Substitutions in a minibinder against Fundicoccus ignavus methylated-DNA--[protein]-cysteine S-methyltransferase

The target was the methylated-DNA--[protein]-cysteine S-methyltransferase of Fundicoccus ignavus.

Target sequence: MEIYSYQQLISNERILKMRTVLYGGITHNHSVPVIVSEKGLVYIGSFNESLQEAKLFVDSKGLFTFQEKSPLLTRALEELDEYLDGIRNEFSTAIDFQWGSPFQQLVWSELLKVPFGNSSNYSEIAIAIGRPKAVRAVGTAIGNNPISIIVPCHRILTKSGHLGGYSGGLSMKETLLKTESISYKA

Starting sequence of the 76-residue minibinder: SKDIGKVWTATEYGITAEVEIIKVTDNERTLRVTATDKDGVETVREAKMPRLSKKPNFKVSVRVDKNGDYYVIIKQ

The two are predicted to dock like this:
Amino acid sequence: MEIYSYQQLISNERILKMRTVLYGGITHNHSVPVIVSEKGLVYIGSFNESLQEAKLFVDSKGLFTFQEKSPLLTRALEELDEYLDGIRNEFSTAIDFQWGSPFQQLVWSELLKVPFGNSSNYSEIAIAIGRPKAVRAVGTAIGNNPISIIVPCHRILTKSGHLGGYSGGLSMKETLLKTESISYKA
Amino acid sequence: SKDIGKVWTATEYGITAEVEIIKVTDNERTLRVTATDKDGVETVREAKMPRLSKKPNFKVSVRVDKNGDYYVIIKQ
Repeated sequence: MEIYSYQQLISNERILKMRTVLYGGITHNHSVPVIVSEKGLVYIGSFNESLQEAKLFVDSKGLFTFQEKSPLLTRALEELDEYLDGIRNEFSTAIDFQWGSPFQQLVWSELLKVPFGNSSNYSEIAIAIGRPKAVRAVGTAIGNNPISIIVPCHRILTKSGHLGGYSGGLSMKETLLKTESISYKA
Repeated sequence: SKDIGKVWTATEYGITAEVEIIKVTDNERTLRVTATDKDGVETVREAKMPRLSKKPNFKVSVRVDKNGDYYVIIKQ
């Protein structure tokens, strides 16, 4: 009778691919999903977008894991509720662009300079970033804005003052413009 | 267990990895693994390590691949 030693295959090692920690919640007003990191805002979605839809979209953009609570998330949700109620026009939460090309982030950063209650147009943004001939590319970058409301792509109108487009739908754009008392042509 | 809350650290490639025991059973320890980059951005995972001895003794290191993804390596 032969005695075989069995081979113990015990892994004394773990190799873990790391994921950025994010926190998600939803506002009471217009049911807007908000996702933040430890540094700032990562994503703000559309009216009536679910938190689950927002998480799935964001998860497709990088290596992330979600936790439930953060003081920064709580603050961001409160400020957005106040804005949607018409009683806030400035935000304290920092912005943390987790994706986007250098050109996209340049465009989004320029949008931040358009103040509450004011509008701009696509050509003005293109000029401001030093790319006056890139108006179509600017419009595409604006449409890919990951952080609705706080990165204020809704403040960008056509030269004639019409709505143009909005990735969250024109009804949402109109609501945001009316909240800020910005004139536009329907 | 007295081992819950014990921490091992390593700093490599500007990433600080922290491995903390958060749960202990008869057969395994659950570890919270946190990596913090130079900008203060945290990444996190959990791992389960077989409980091969009464006293935990971990070696922690960090690896970065060609795509820029970070890995925390835990040995006992």

All structures and effects on binding described here were predicted by computation, and none was measured.

In round 1, E42K+R45E, both in strand 4 of the binder, made the modelled interaction stronger than that of the starting design. Glu42 had made no consistent contact with the target, whereas Lys42 lay against target Val21 and Glu38 and formed a main-chain hydrogen bond with Val21. Arg45 had rested on target Leu16 and Met18 and hydrogen-bonded to the backbone of Lys17. Glu45 lost that bond but kept the packing and added a salt bridge with target Arg19. Elsewhere, binder Ala35 lost contact with target Met18. Each charge reversal placed a binder side chain beside an oppositely charged target residue, which probably helped strand 4 settle against the target, although the two contributions could not be separated. This variant became the reference, the design on which further substitutions were made and against which they were judged.

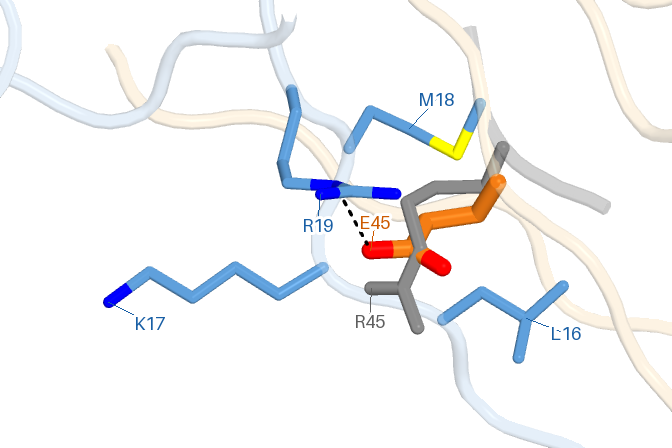
R45E with target Leu16, Lys17, Met18 and Arg19, showing the old side chain in gray, the new one in orange and the target residues in blue. Here and below, any dashes link polar atoms that lie close in one sampled model; the discussion ignores those that don't recur across predictions.

Round 2 introduced Q76H at the binder's C terminus and left the modelled interaction essentially unchanged. His76 kept the main-chain hydrogen bond that Gln76 had made with target Asn12, and exchanged packing against that residue for a further hydrogen bond involving the backbone. Binder Met49 gained contact with Asn12, while binder Lys42 and Pro50 lost their contacts with target Glu38 and Ser11, respectively. These shifts may have offset one another, and Gln76 was retained.

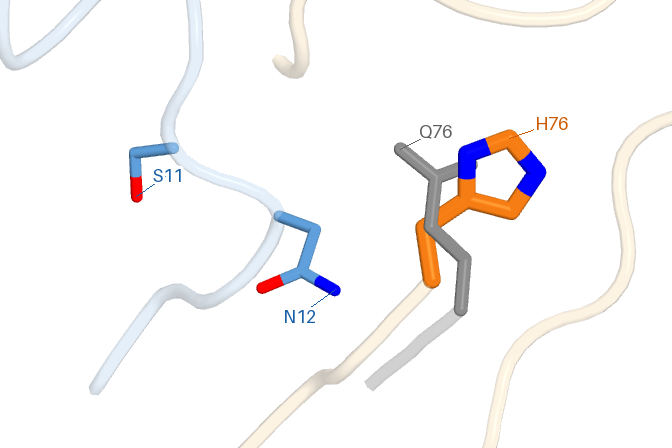
Q76H with target Ser11 and Asn12.

With I74D in round 3, the modelled interaction became much weaker. Ile74, in binder strand 6, had formed a main-chain hydrogen bond with target Arg14, within a run of such bonds pairing this part of the binder with target residues 12 to 18. The variant could not be placed reliably on the target, so no contacts could be assigned to Asp74. Aspartate has the same backbone groups as isoleucine, but it is charged and poorly suited to β-strands, and it may have disturbed the structure that presented those groups. The substitution was discarded.

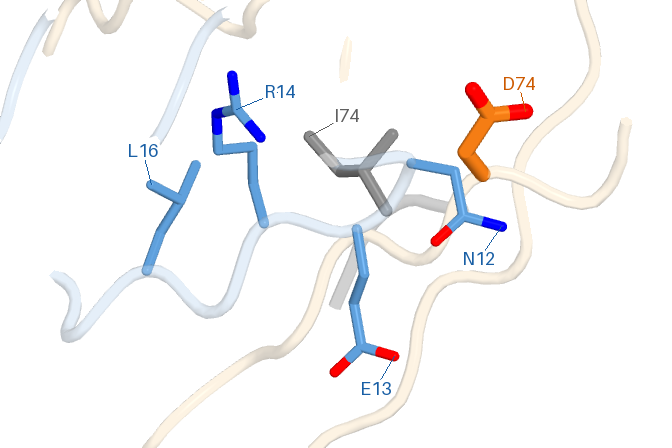
I74D superimposed on the reference pose, with target Asn12, Glu13, Arg14 and Leu16.

E28W, tested in binder strand 3 in round 4, made no appreciable difference to the modelled interaction. Glu28 had no persistent partner on the target. Trp28 reached target Tyr4, while binder Pro50 lost contact with target Ser11. An aromatic contact away from the paired strands apparently offered little net benefit, and the reference kept Glu28.

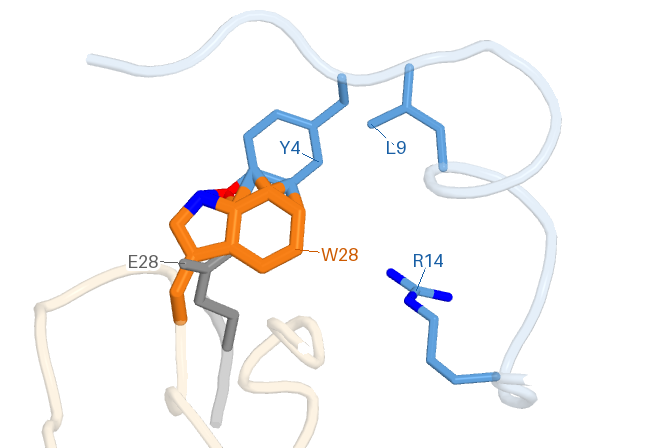
E28W with target Tyr4, Leu9 and Arg14.

In round 5, P50F in binder strand 4 gave a modelled interaction about as strong as that of the reference. Pro50 had sat against target Ser11, whereas Phe50 only grazed target Leu9 and Ile10. A large hydrophobic ring generally helps when it can be buried, and this one seemed to find no pocket. It was not carried forward.

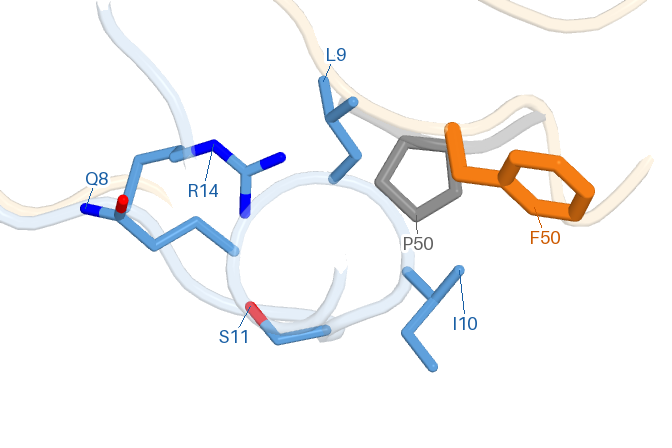
P50F with target Gln8, Leu9, Ile10, Ser11 and Arg14.

Round 6 tested D39I+V41W, and the modelled interaction weakened. Asp39, in the binder loop before strand 4, had formed a salt bridge with target Lys39, and Ile39 kept the contact without the charge pairing. Val41, in strand 4, had also touched target Lys39, and the larger Trp41 extended to target Thr20, Asp96 and Gln98 as well. However, the neighbouring binder residue Lys42 no longer packed against target Val21. The lost salt bridge, displacement of the strand by the indole ring, or both could have outweighed the added contacts. Neither substitution was kept.

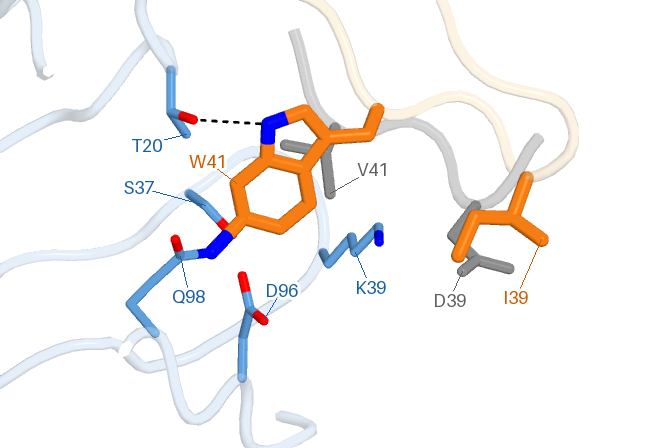
D39I+V41W with target Thr20, Ser37, Lys39, Asp96 and Gln98.

I15R, in binder strand 2, strengthened the modelled interaction in round 7. Neither the original isoleucine nor the arginine made sustained contact with the target, so the contacts did not explain the gain. An indirect effect on the binder's fold or surface charge was possible. Arg15 joined Lys42 and Glu45 in the new reference.

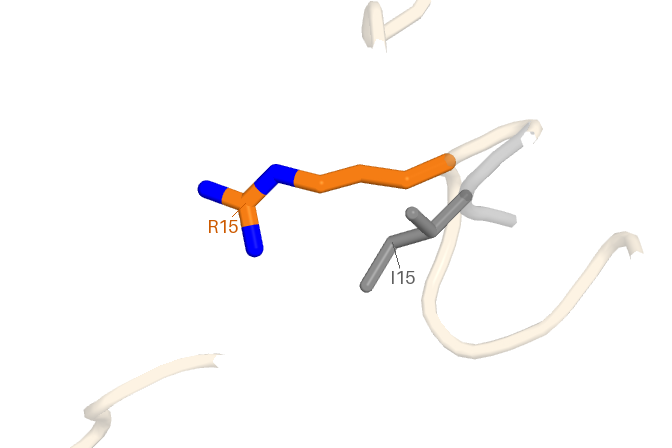
I15R in the binder, with no target residue near enough to be drawn.

In round 8, I74D+Q76L made the modelled interaction far weaker. In the reference, binder Ile74 and Gln76 had made main-chain hydrogen bonds with target Arg14 and Asn12, respectively, but the variant yielded no dependable arrangement of the two chains. Because I74D alone had caused a similar loss in round 3, it was probably sufficient here, and the effect of Leu76 remained unknown. The reference was unchanged.

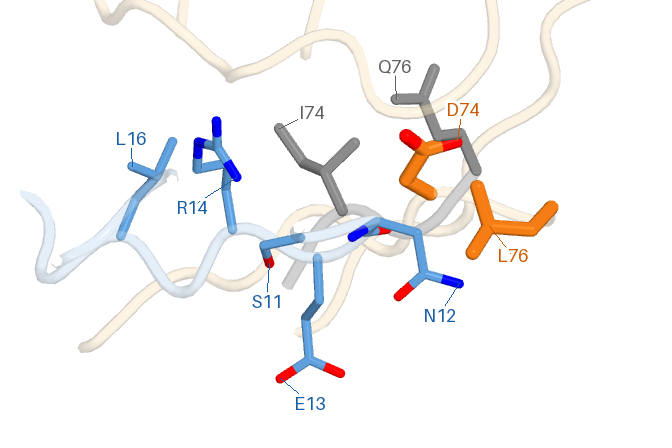
I74D+Q76L superimposed on the reference pose, with target Ser11, Asn12, Glu13, Arg14 and Leu16.

After Q76G in round 9, the strength of the modelled interaction stayed about the same. Removing the side chain ended this residue's packing against target Asn12, but the main-chain hydrogen bond survived, and binder Met49 came into contact with Asn12. Together with the histidine result, this suggested that the binder's terminal residue contributed mainly through its backbone. Gln76 was again retained.

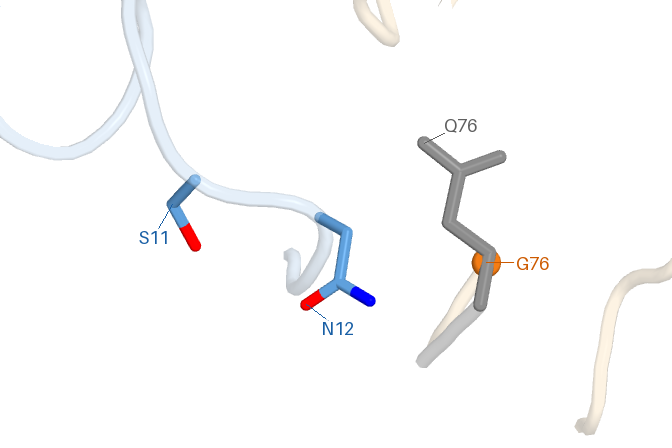
Q76G with target Ser11 and Asn12.

Round 10 placed N27T in a binder loop, with no notable effect on the modelled interaction. Neither Asn27 nor Thr27 engaged the target consistently, so exchanging one small polar side chain for another presumably left the interface as it was. The substitution was not adopted.

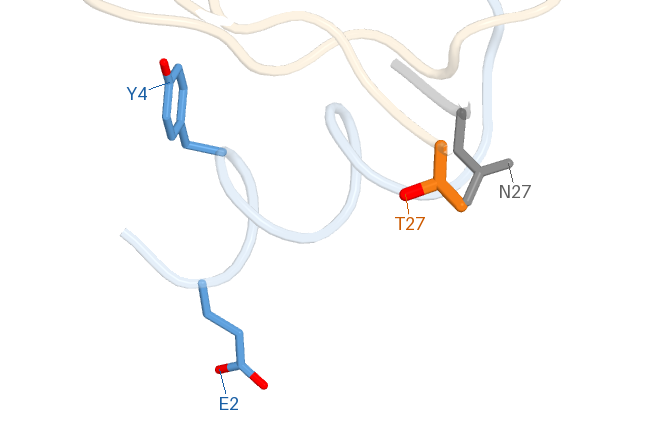
N27T with target Glu2 and Tyr4.

I74R, in round 11, greatly weakened the modelled interaction. The binder's position on the target became uncertain, and the main-chain bond that Ile74 had made with target Arg14 could no longer be assessed. Since a positive side chain had now failed much as a negative one had, the loss of isoleucine was a more likely cause than the sign of the charge. Ile74 stayed in the reference.

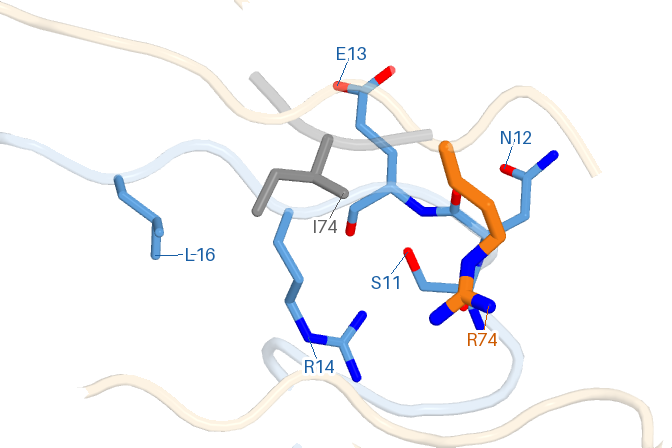
I74R superimposed on the reference pose, with target Ser11, Asn12, Glu13, Arg14 and Leu16.

With T34W+D39K in round 12, the modelled interaction held roughly steady. In binder strand 3, Trp34 made only glancing contact with target Met18, as Thr34 had. Lysine at binder position 39 gave up the salt bridge with target Lys39 and scarcely met that residue. Unless Trp34 compensated in some way, the salt bridge was dispensable, as exposed ion pairs often are. This made its loss a less likely explanation for round 6, though neither substitution from that round had been tested alone. The reference kept Thr34 and Asp39.

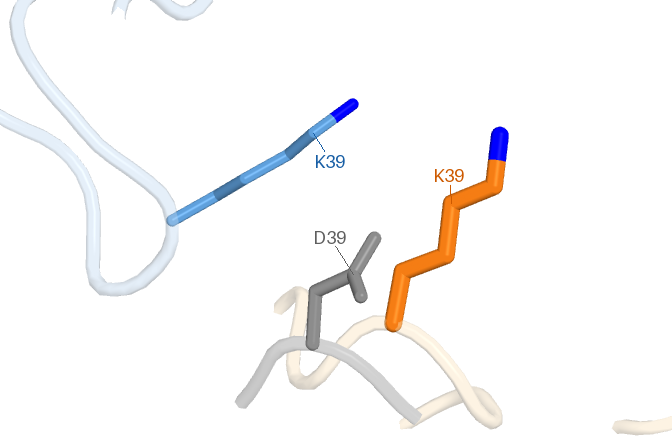
Binder substitution D39K with target Lys39.

Round 13 examined I74T, which left the modelled interaction much weaker. In place of the defined backbone pairing between binder Ile74 and target Arg14, there was no trustworthy binding geometry. Threonine is uncharged, β-branched like isoleucine and common in strands, so neither charge nor poor strand propensity could account for all the losses at this position. A need for hydrophobic bulk fitted them better. The variant was set aside.

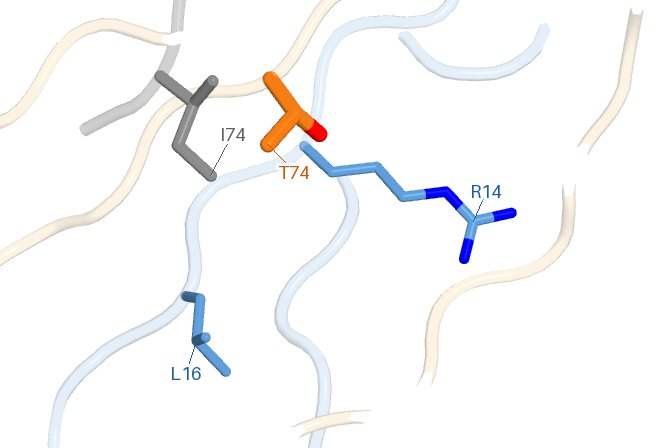
I74T with target Arg14 and Leu16.

In round 14, I74N weakened the modelled interaction sharply. The complex was again too uncertain to show whether the backbone bond to target Arg14 persisted. Aspartate, arginine, threonine and asparagine differ in size and charge, but all are more polar than isoleucine. As the only steady contact of Ile74 with the target was through its backbone, its side chain may have served to hold strand 6 in place within the binder. Isoleucine was retained.

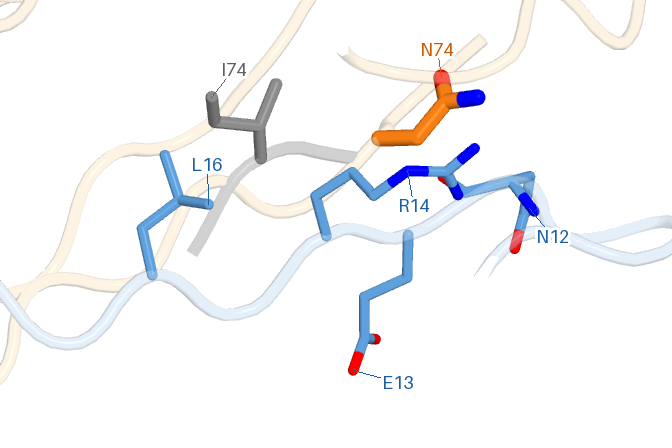
I74N superimposed on the reference pose, with target Asn12, Glu13, Arg14 and Leu16.

T43S, in binder strand 4, made the modelled interaction much stronger in round 15. Thr43 had lain against target Met18, Arg19 and Thr20, whereas Ser43 packed only against Met18, so the contacts alone did not account for the gain. Serine keeps the hydroxyl group of threonine but lacks its methyl group, and one possibility was that the smaller side chain let strand 4 fit more comfortably against the target. The variant became the reference.

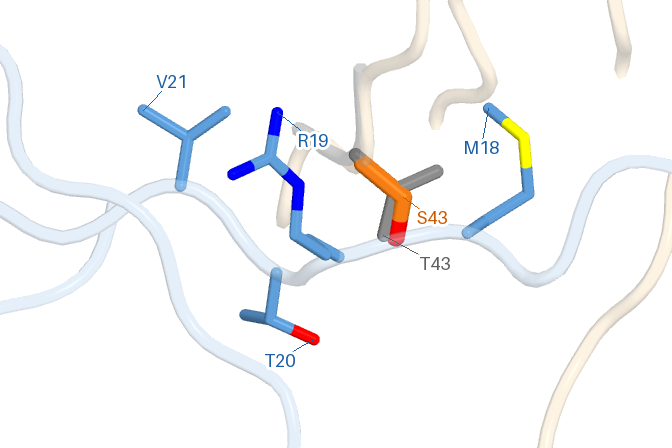
T43S with target Met18, Arg19, Thr20 and Val21.

Round 16 tested S43G, and the modelled interaction became weaker. Where Ser43 had rested on target Met18, Gly43 only brushed Met18, Arg19 and Thr20. Glycine removes the side chain and makes a strand more flexible, and either change could have been costly. Of the three residues compared at this position, serine appeared to offer the best balance between small size and retained packing, and it was kept.

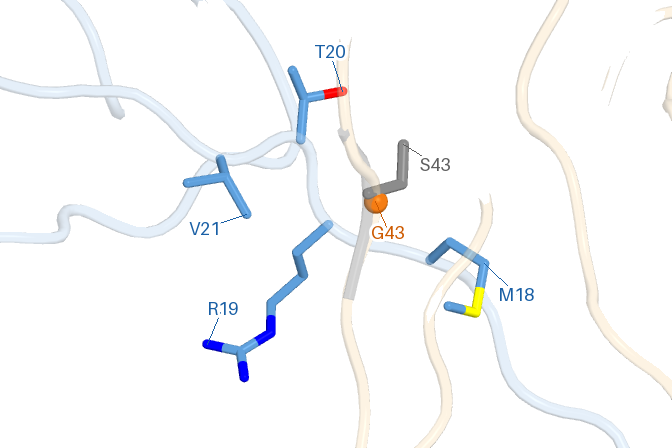
S43G with target Met18, Arg19, Thr20 and Val21.

The best design overall was that of round 15, which carried I15R+E42K+T43S+R45E and had a much stronger modelled interaction than the starting design. Its interface was predicted with confidence.

Final sequence: SKDIGKVWTATEYGRTAEVEIIKVTDNERTLRVTATDKDGVKSVEEAKMPRLSKKPNFKVSVRVDKNGDYYVIIKQ

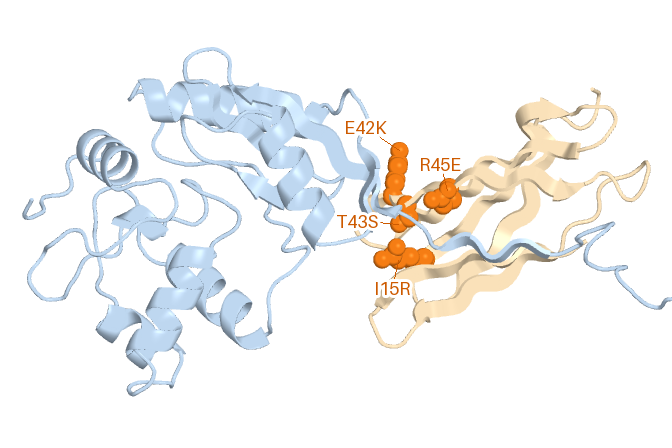
The whole final complex, with the target in pale blue, the binder in pale orange and the side chains changed by I15R+E42K+T43S+R45E as orange spheres.

Taken together, the predictions favored a binder that engaged target residues 12 to 21 through the backbones of two strands. Along strand 6 and the terminus, binder Tyr70, Val72, Ile74 and Gln76 paired with target Met18, Leu16, Arg14 and Asn12, respectively, while in strand 4, Lys42 and Val44 paired with target Val21 and Arg19. Nonpolar and aromatic binder residues, including Val33, Ala47, Tyr70, Tyr71 and Val72, covered target Leu16 and Met18. Complementary charges accompanied this patch, with binder Lys42, Glu45, Asp69 and Lys75 forming salt bridges to target Glu38, Arg19, Lys17 and Glu13, respectively.

Among the binder positions varied, the predictions favored hydrophobic isoleucine at 74, a small serine at 43, lysine at 42 together with glutamate at 45, and, for reasons not evident at the interface, arginine at 15. They disfavored polar or charged residues at 74 above all, as well as glycine at 43 and the combination of Ile39 with Trp41. Position 76 tolerated histidine and glycine, and variants with large aromatic residues at 28, 34 or 50 brought no gain. Preserving the strand pairing, with side chains matched to the target in size and charge, was therefore expected to help binding more than adding bulk around it.